The target is a HigA-family addiction module antidote protein from Desulfobulbales. HigA proteins are the antitoxins of bacterial toxin-antitoxin pairs.

The site spans the target's N-terminal loop, a helical stretch from Glu12 to Glu22, and the helices and connecting loop from Trp61 to Ser75. The binder is a nanobody, and both chains are numbered sequentially, without antibody numbering conventions. All structures and outcomes here come from computation, and none from an assay.

Target sequence: MGAMHNPPHPGEIIKEDVLEAEGISVTEASRQLGVSRVTLSRLLNGKSGISVDMALRLSQWLGTTPELWLRMQDSCDLWQAGKTKRPKVKPLQSRETTSSPS

Starting nanobody: EVQLVESGGGLVQAGGSLRLFCAASGFTSSKGLMAWLRQAPGKRREWVALISSRGRAYYADSVKDRFTISRDNAKNTVSLQMNSLKPEDTAIYFCARVRAGRGELWGQGTQVTVSS

Computed backbone of the complex, before any changes:
């Protein structure tokens, strides 16, 4: 996955490209996925991310791999997190052998 | 009637490029989640690339930075530009509409063979 400007939340993809595109209600989608409507609604509205359990359910439901959904979540999280400054972290330093004079 | 027809496959040497095309009929491909998959001999079918209705693309790790999925809404087609091809990319490539509660809709596929 290359760098992506403002990558979509996985919930947005499911809402727009699956539910709206297929004309499936949140109620019916939650029934088919075997999750509560509240759980699905939070995902669709970006109030929660994709869990491993949800990724597995989505992969069965849509014929994808679960890694697809998890990578989307990671891309979204990384982009959002990149908007916040962080303390600088130095690379791990190699241990040096020092010759001690005595 | 809903159909997907793949084309553009062929024989190419390692390091070469090919462009695959998927022509959709009976539905508007820009309104849904479209994908390319592939199946090599003796292996399971694997997902390769995905394009959302908003035009955002996602790739399998094995092909990212080498393959590009795109959509031409005027022609109702989805394409896959494949650069820096490797023998391990040899497979039948399928275009699919990703659909809820149903199996993916597949075309007949197009053969890509990459010689070393």
């Amino acid at each position: 996955m290359g760098a992506m400007h403002n990558p979509p939340h996985p919930g947005e993809i499911i809402k727009e490209d699956v539910l709206e595109a297929e004309g499936i209600s949140v109620t019916e989608a939650s029934r088919q996925l075997g999750v509560s409507r509240v759980t699905l609604s939070r995902l669709l509205n970006g109030k929660s991310g994709i869990s491993v359990d949800m990724a597995l359910r989505l992969s069965q439901w849509l014929g994808t791999t679960p890694e697809l959904w998890l990578r989307m979540q990671d891309s979204c999280d990384l982009w959002q997190a990149g908007k916040t400054k962080r303390p600088k972290v130095k690379p791990l330093q190699s241990r040096e052998t020092t010759s001690s004079p005595s | 009637e809903v159909q997907l027809v793949e084309s553009g496959g062929g024989l190419v040497q390692a390091g070469g490029s090919l462009r695959l095309f998927c022509a959709a009929s009976g539905f508007t491909s820009s309104k849904g989640l479209m994908a390319w998959l592939r199946q090599a001999p003796g292996k399971r079918r694997e997902w390769v690339a995905l394009i959302s209705s908003r035009g955002r693309a996602y790739y399998a790790d094995s092909v990212k930075d080498r393959f590009t999925i795109s959509r031409d809404n005027a022609k109702n087609t989805v394409s896959l530009q494949m650069n820096s091809l490797k023998p391990e990319d040899t497979a039948i490539y399928f275009c699919a509409r990703v659909r809820a509660g149903r199996g993916e809709l597949w075309g007949q596929g197009t053969q890509v063979t990459v010689s070393s």

Each step is compared with the reference, the best design up to that point. Swapped residues always belong to the binder, and the residues they touch belong to the target.

## Step 1: Position 33

Leu33 in CDR1 rests against target Ile13 and Asp17. What is the effect of swapping leucine 33 to isoleucine?

Prediction: The swap is predicted to be neutral, and the reference stays. Ile33 keeps Asp17 but loses Ile13, and binder Arg97 loses its salt bridge to target Glu22. A hydrophobic side chain of the same size seems to be tolerated.

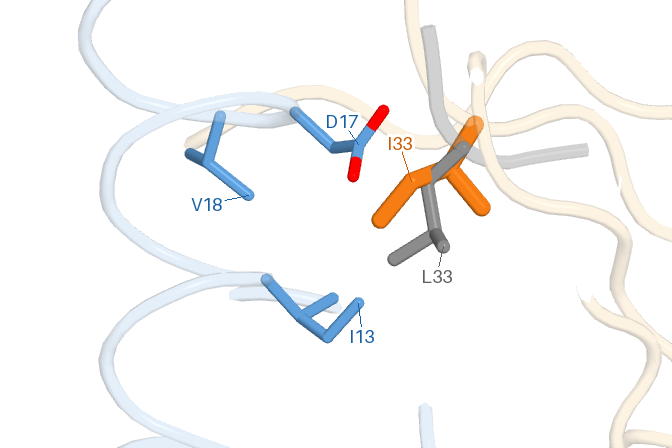
Leucine 33 to isoleucine near Ile13 and Asp17, with the old side chain gray, the new one orange and target residues blue. Only one of the repeated predictions is pictured each time, with dashes for its possible hydrogen bonds; the text follows the consensus of the predictions, so the two can differ.

## Step 2: Positions 56 and 58

In CDR2, Arg56 touches target Pro8, while Tyr58 lies against Met4, Pro8 and Met72. What follows from arginine 56 to tyrosine with tyrosine 58 to aspartate?

Prediction: The pair is expected to give a much stronger binder and becomes the reference. Tyr56 covers Pro7, Pro8 and Met72, while Asp58 touches Leu68 and forms a salt bridge with Arg71. Plausibly, a ring still covers the nonpolar patch while position 58 gains a charged partner, though the swaps' shares cannot be separated.

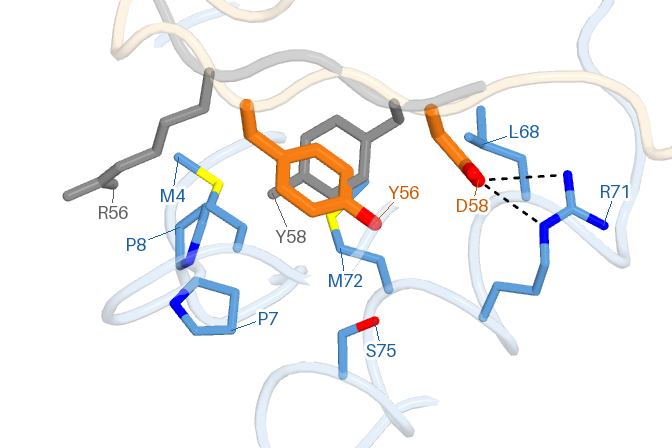
Arginine 56 to tyrosine and tyrosine 58 to aspartate, near target Pro8, Arg71 and Met72.

## Step 3: Positions 33 and 56

Leu33 now contacts target Ile13, and Tyr56 contacts Pro7, Pro8 and Met72. How does leucine 33 to histidine with tyrosine 56 to phenylalanine fare?

Prediction: The predicted effect is strongly negative, so neither swap is kept. The variant cannot be placed reliably on the target, leaving no contacts to interpret. The polar ring at 33, the missing hydroxyl at 56, or both could be responsible.

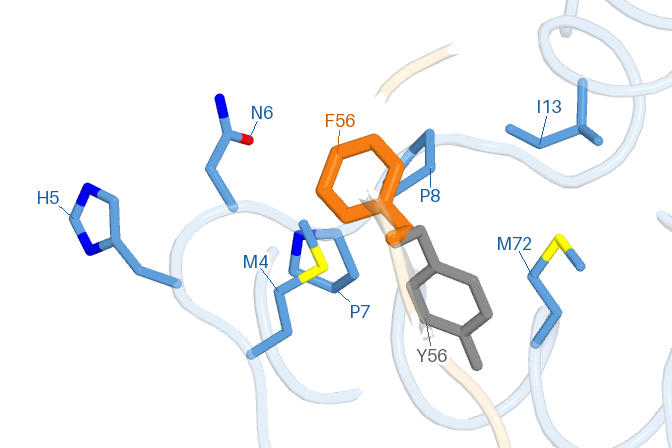
Tyrosine 56 to phenylalanine, overlaid on the earlier design's pose, near target Pro7, Pro8 and Met72.

## Step 4: Position 98

Val98 in CDR3 sits against target Leu62. What does valine 98 to isoleucine do?

Prediction: In silico the two designs are about level, and the reference stands. Ile98 keeps Leu62 and also reaches Thr64, so the extra carbon apparently fits without adding much.

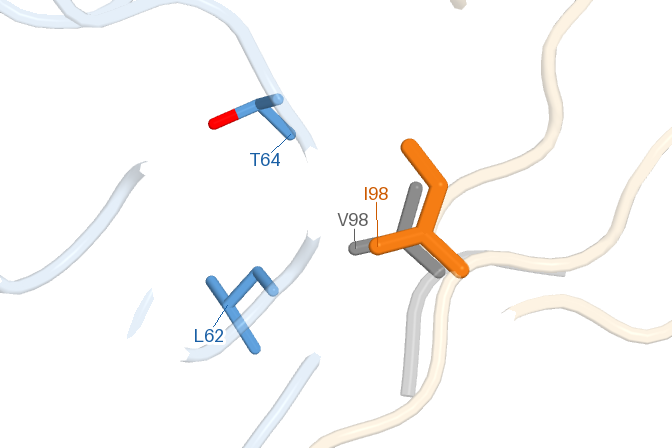
Valine 98 to isoleucine beside target Leu62 and Thr64.

## Step 5: Positions 32 and 100

Gly32 only grazes target Asp17 and Ala21, and Ala100 leans on Trp61. What comes of glycine 32 to threonine with alanine 100 to valine?

Prediction: The pair is predicted to be neutral and is not adopted. Thr32 remains peripheral. Val100 contacts Ile24 and Trp61, and its backbone hydrogen-bonds to Glu22. These added contacts bring no evident net benefit.

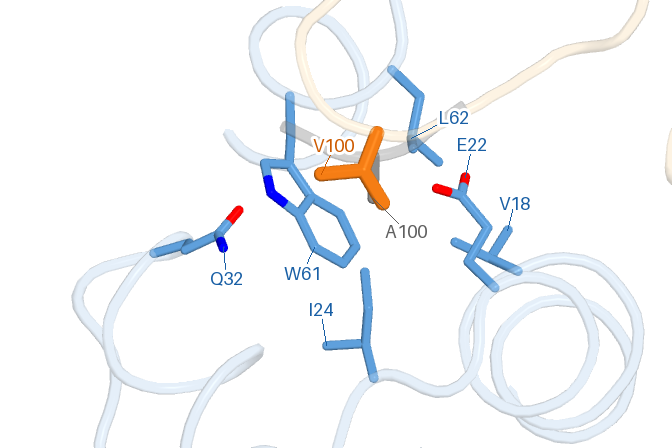
Alanine 100 to valine near target Glu22, Ile24 and Trp61.

## Step 6: Position 56

The Tyr56 ring spans target Pro7, Pro8 and Met72. What happens on swapping tyrosine 56 to serine?

Prediction: This variant underperforms in silico and is set aside. Ser56 reaches only Pro8, which suggests that a hydroxyl without the ring leaves too much of the nonpolar patch uncovered.

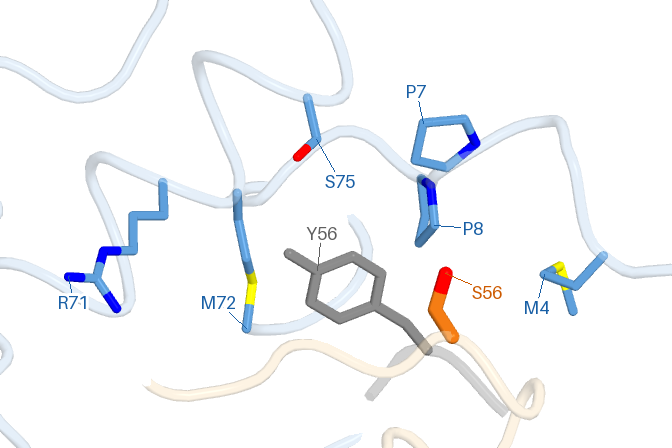
Tyrosine 56 to serine near target Pro7, Pro8 and Met72.

## Step 7: Position 52

Ser52 in CDR2 touches target Ile13. How does serine 52 to threonine compare?

Prediction: The swap is predicted to be beneficial and joins the reference. Thr52 still touches Ile13. Binder Arg54 now lies against target Glu12 and Ile13, and binder Tyr56 hydrogen-bonds to the backbone of target Met72. The added methyl may help seat the whole loop.

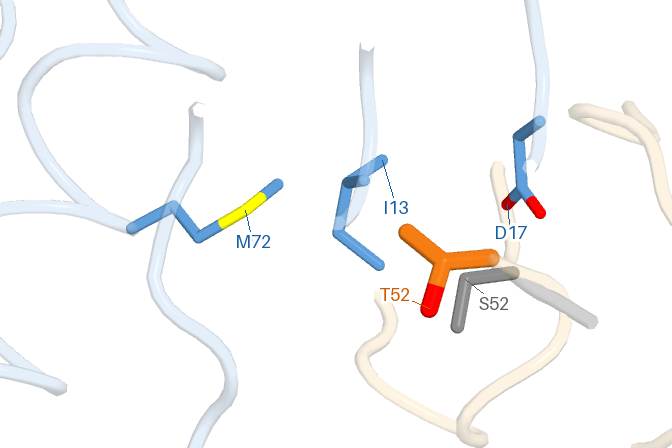
Serine 52 to threonine near target Ile13, Asp17 and Met72.

## Step 8: Positions 55 and 56

Gly55 has no lasting target contact, while Tyr56 touches Pro8 and Met72 and bonds to the Met72 backbone. What about glycine 55 to tyrosine with tyrosine 56 to leucine?

Prediction: A weaker binder is expected, so the reference holds. Tyr55 finds no partner, and Leu56 keeps only its packing with Met72. Losing the ring and its hydrogen bond is a likely cause, although replacing the flexible glycine could also matter.

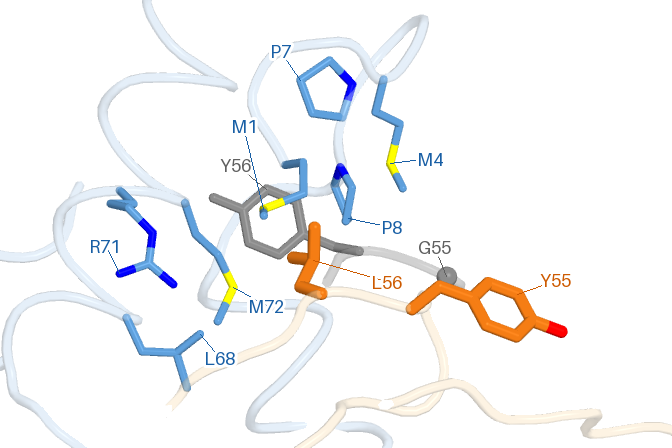
Glycine 55 to tyrosine and tyrosine 56 to leucine, near target Pro8 and Met72.

## Step 9: Position 34

Met34 in CDR1 makes no consistent contact with the target. What is the result of methionine 34 to arginine?

Prediction: The predicted effect is negligible, and the swap is not kept. Arg34 also stays out of the interface. This position usually faces a nanobody's core, so the result does not show that the fold would tolerate a charge there.

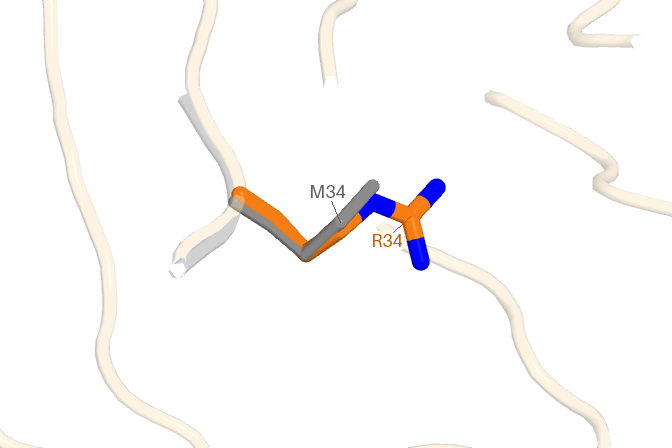
Methionine 34 to arginine, with no target residue close enough to draw.

## Step 10: Positions 33 and 50

Leu33 now lies against target Asp17 and Trp69, and Leu50 against Leu68. What follows from leucine 33 to tyrosine with leucine 50 to glutamine?

Prediction: The pair is predicted to be highly deleterious and is dropped. Tyr33 contacts Val18, Leu62 and Trp69, while Gln50 leaves Leu68 and only brushes Gly63 and Thr64. Binder Gly101 loses its backbone bond to target Trp61. Bulk at 33 and polarity at 50 may each disturb the fit.

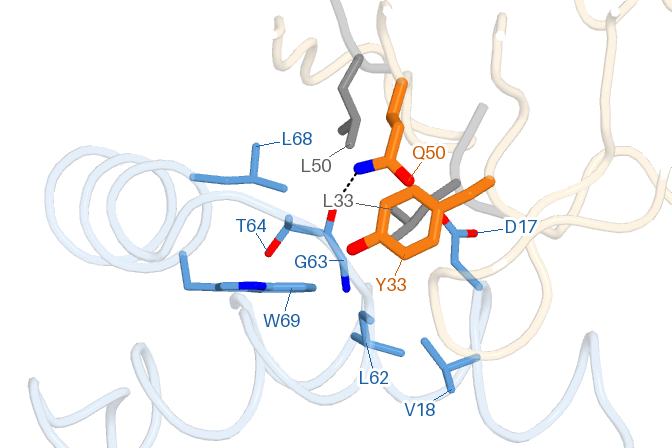
Leucine 33 to tyrosine and leucine 50 to glutamine, near target Leu62, Leu68 and Trp69.

## Step 11: Positions 55, 98, 101 and 104

Gly55 has no regular partner, Val98 touches target Leu62, Gly101 bonds backbone to backbone with Trp61, and Glu104 skims Gly63. What results from combining glycine 55 to arginine, valine 98 to isoleucine, glycine 101 to serine and glutamate 104 to asparagine?

Prediction: The combination outperforms the reference in silico and replaces it. Ser101 trades the Trp61 bond for backbone and side-chain hydrogen bonds to Glu22. Ile98 stays on Leu62, Arg55 grazes Met4, and Asn104 has no stable contact. The Glu22 bonds and the removal of a negative charge near an acidic site are plausible contributors, but no single swap can be credited.

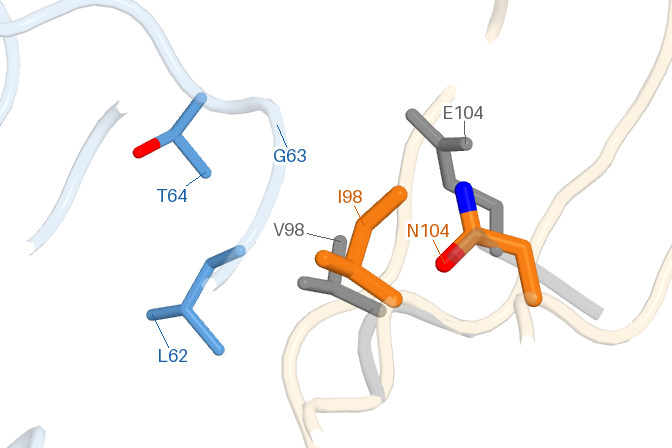
Valine 98 to isoleucine and glutamate 104 to asparagine, near target Leu62, Gly63 and Thr64.

## Step 12: Positions 52 and 54

Thr52 touches target Ile13. Arg54 lies along Pro8, Glu12 and Ile13 and forms salt bridges with Glu12 and Glu16. How does threonine 52 to isoleucine with arginine 54 to valine fare?

Prediction: A far weaker binder is expected, and both swaps are discarded. Ile52 extends to Asp17 and Trp69, while Val54 loses hold of the target. Binder Leu33 and Leu50 also lose their former partners. The missing salt bridges probably matter, and Ile52 may crowd its neighbours.

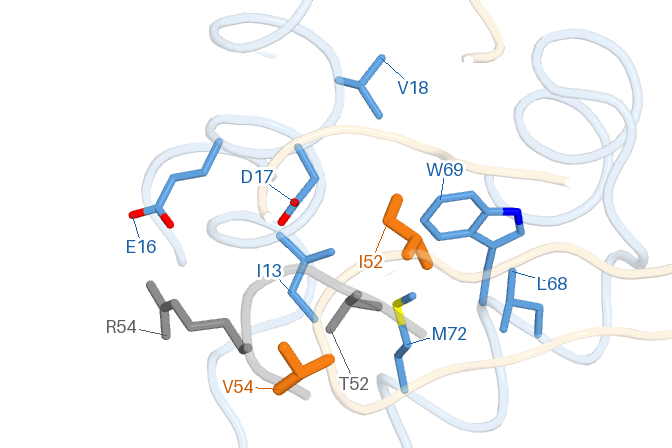
Threonine 52 to isoleucine and arginine 54 to valine, near target Ile13, Glu16 and Asp17.

## Step 13: Positions 33, 52, 58 and 101

Leu33 contacts target Asp17 and Trp69, Thr52 contacts Ile13, Asp58 touches Leu68 and pairs with Arg71, and Ser101 bonds to Glu22. What is the joint effect of leucine 33 to isoleucine, threonine 52 to isoleucine, aspartate 58 to glycine and serine 101 to tyrosine?

Prediction: The predicted effect is large and negative, leaving the reference in place. Ile33 makes only faint contact, Ile52 touches Ile13 and Asp17, Gly58 loses its partners, and Tyr101 shifts to Ile24 and Gln32. The added packing apparently cannot replace the polar links lost at 58 and 101, though the blame cannot be divided.

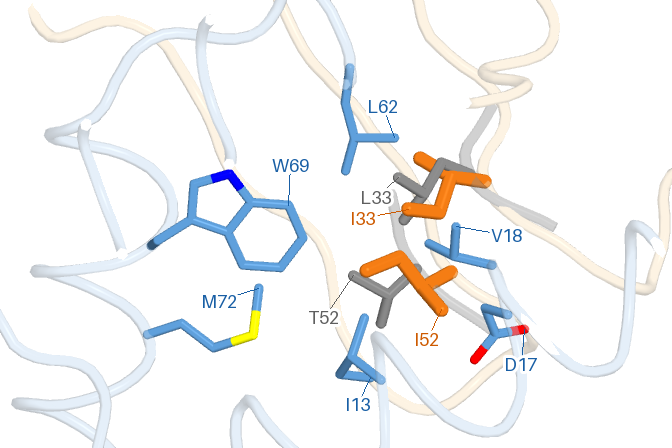
Leucine 33 to isoleucine and threonine 52 to isoleucine, near target Ile13, Asp17 and Trp69.

## Step 14: Positions 33 and 53

Leu33 rests on target Asp17 and Trp69, and Ser53 hydrogen-bonds to Asp17 through backbone and side chain. What does leucine 33 to serine with serine 53 to histidine do?

Prediction: The pair underperforms in silico and is not kept. Both new residues hydrogen-bond to Asp17, and His53 also bonds to Glu16, but Ser33 does not reach Trp69. Exposed hydrogen bonds compete with water, so they may not repay the lost hydrophobic contact.

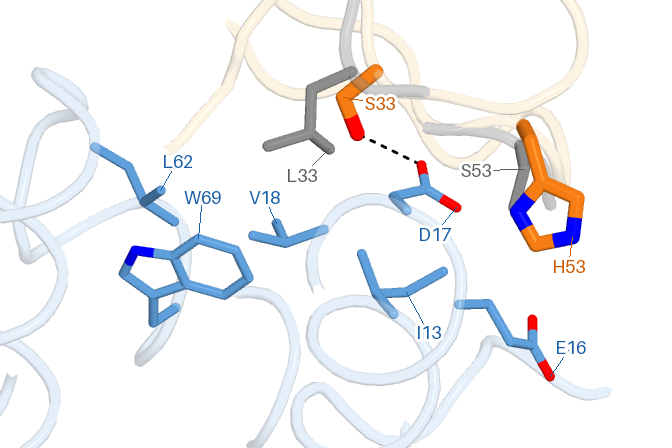
Leucine 33 to serine and serine 53 to histidine, near target Glu16, Asp17 and Trp69.

## Step 15: Position 33

The reference's Leu33 sits against target Asp17 and Trp69. What does leucine 33 to tyrosine do by itself?

Prediction: The swap is predicted to be strongly deleterious and is rejected. Tyr33 leaves both partners for Leu62 and Thr64, bonding to the Leu62 backbone. The ring seems too large for leucine's place, which could also account for much of the loss in step 10.

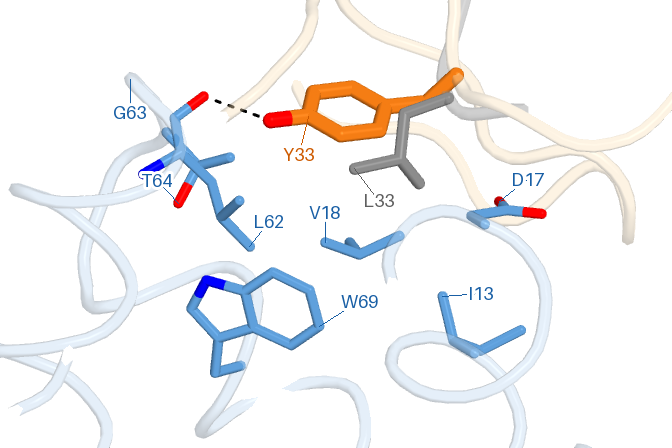
Leucine 33 to tyrosine near target Asp17, Leu62, Thr64 and Trp69.

## Step 16: Positions 55, 98, 99 and 100

Arg55 brushes target Met4, Ile98 touches Leu62, and Arg99 lies against Glu22. Ala100 touches Trp61 and bonds to Glu22 through its backbone. What follows from arginine 55 to leucine, isoleucine 98 to threonine, arginine 99 to glutamate and alanine 100 to serine?

Prediction: The predicted effect is negative, so the reference remains. Leu55 and Thr98 keep similar contacts, but Glu99 puts a negative charge beside Glu22. Ser100 makes only light contact, and binder Ser101 loses its Glu22 bonds. Repulsion may loosen CDR3, although the charge reversal is not tested alone.

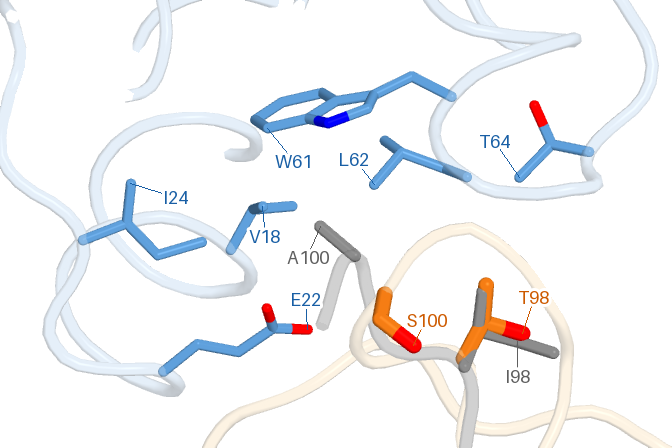
Isoleucine 98 to threonine and alanine 100 to serine, near target Glu22, Trp61 and Leu62.

## Step 17: Positions 33 and 50

Leu33 meets target Asp17 and Trp69, and Leu50 meets Leu68. How does leucine 33 to arginine with leucine 50 to tyrosine compare?

Prediction: The variant falls far below the reference in silico and is set aside. Arg33 keeps Asp17 and forms a salt bridge with Glu22 but loses Trp69, while Tyr50 touches Thr64 and Leu68. Binder Tyr56 and Asp58 lose their polar links to target Met72 and Arg71, suggesting that the larger side chains displace CDR2.

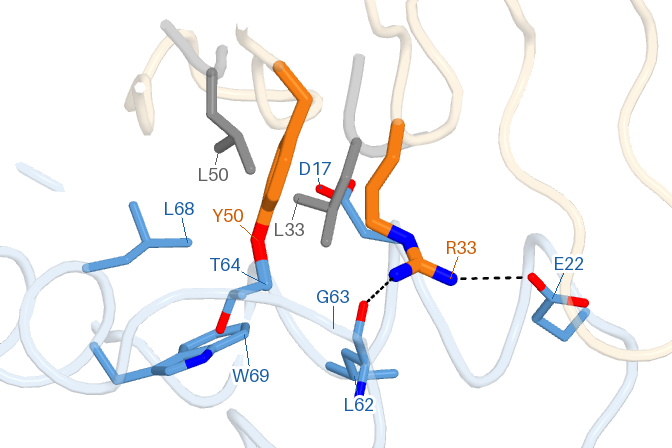
Leucine 33 to arginine and leucine 50 to tyrosine, near target Glu22, Leu68 and Trp69.

## Step 18: Positions 54 and 56

Arg54 forms salt bridges with target Glu12 and Glu16. Tyr56 covers Met4, Pro8, Leu68 and Met72 and bonds to the backbone of Arg71 and Met72. What comes of arginine 54 to lysine with tyrosine 56 to aspartate?

Prediction: A much weaker binder is expected, and the pair is dropped. Lys54 preserves the salt bridges, whereas Asp56 retains only Met4 and Pro8. Trading the ring for a charge on a nonpolar patch is the likelier cause, in line with step 6.

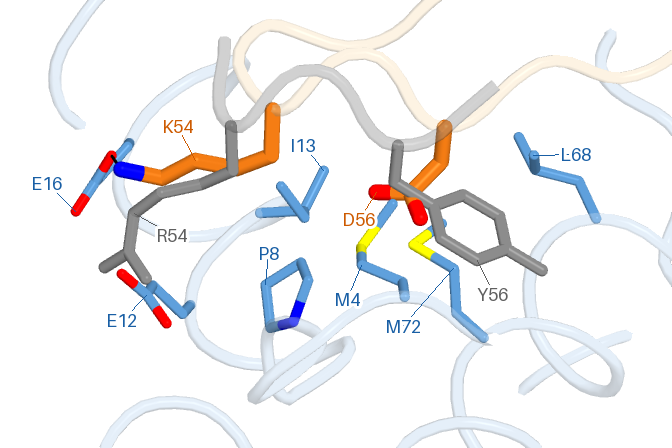
Arginine 54 to lysine and tyrosine 56 to aspartate, near target Glu12, Glu16 and Met72.

## The resulting design

The best design overall is the reference from step 11, which is predicted to bind far better than the start, with a confidently modelled interface. It carries the swaps from steps 2, 7 and 11: Thr52, Arg55, Tyr56, Asp58, Ile98, Ser101 and Asn104.

Final sequence: EVQLVESGGGLVQAGGSLRLFCAASGFTSSKGLMAWLRQAPGKRREWVALITSRRYADYADSVKDRFTISRDNAKNTVSLQMNSLKPEDTAIYFCARIRASRGNLWGQGTQVTVSS

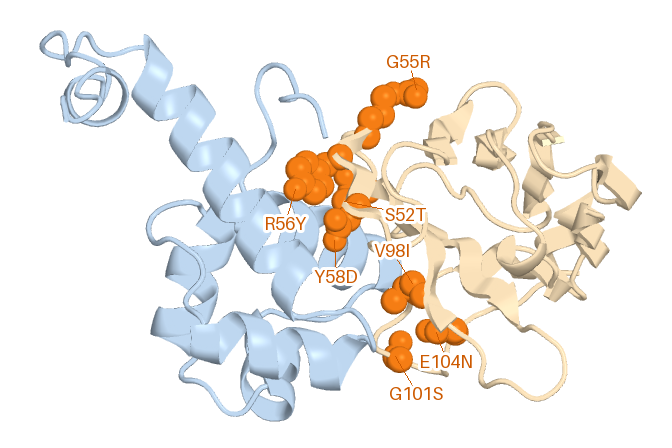
The final complex, with the target pale blue, the binder pale orange and side chains that differ from the start as orange spheres.

## What this target wants

The predictions favor an interface carried largely by the binder's CDR2. Position 56 does best with tyrosine, whose ring covers the target's Pro8 and Met72 patch while its hydroxyl reaches the backbone. Around it, they favor threonine at 52 against target Ile13, serine at 53 bonding to Asp17, a long positive side chain at 54 for Glu12 and Glu16, and aspartate at 58 for Arg71. Several of these preferences rest on combined swaps.

Binder positions 33 and 50 suit medium-sized aliphatic side chains such as leucine, facing target Trp69 and Leu68. In CDR3, the favored arrangement is valine or isoleucine at 98 on target Leu62, a small nonpolar residue at 100 on Trp61, and Arg99 and Ser101 beside Glu22.

The predictions argue against bulky or polar residues at 33 and 50, isoleucine at 52, loss of the tyrosine at 56, loss of the charges at 54 and 58, and an acidic residue next to target Glu22. A new contact is rarely worthwhile in these models if it displaces the existing ones.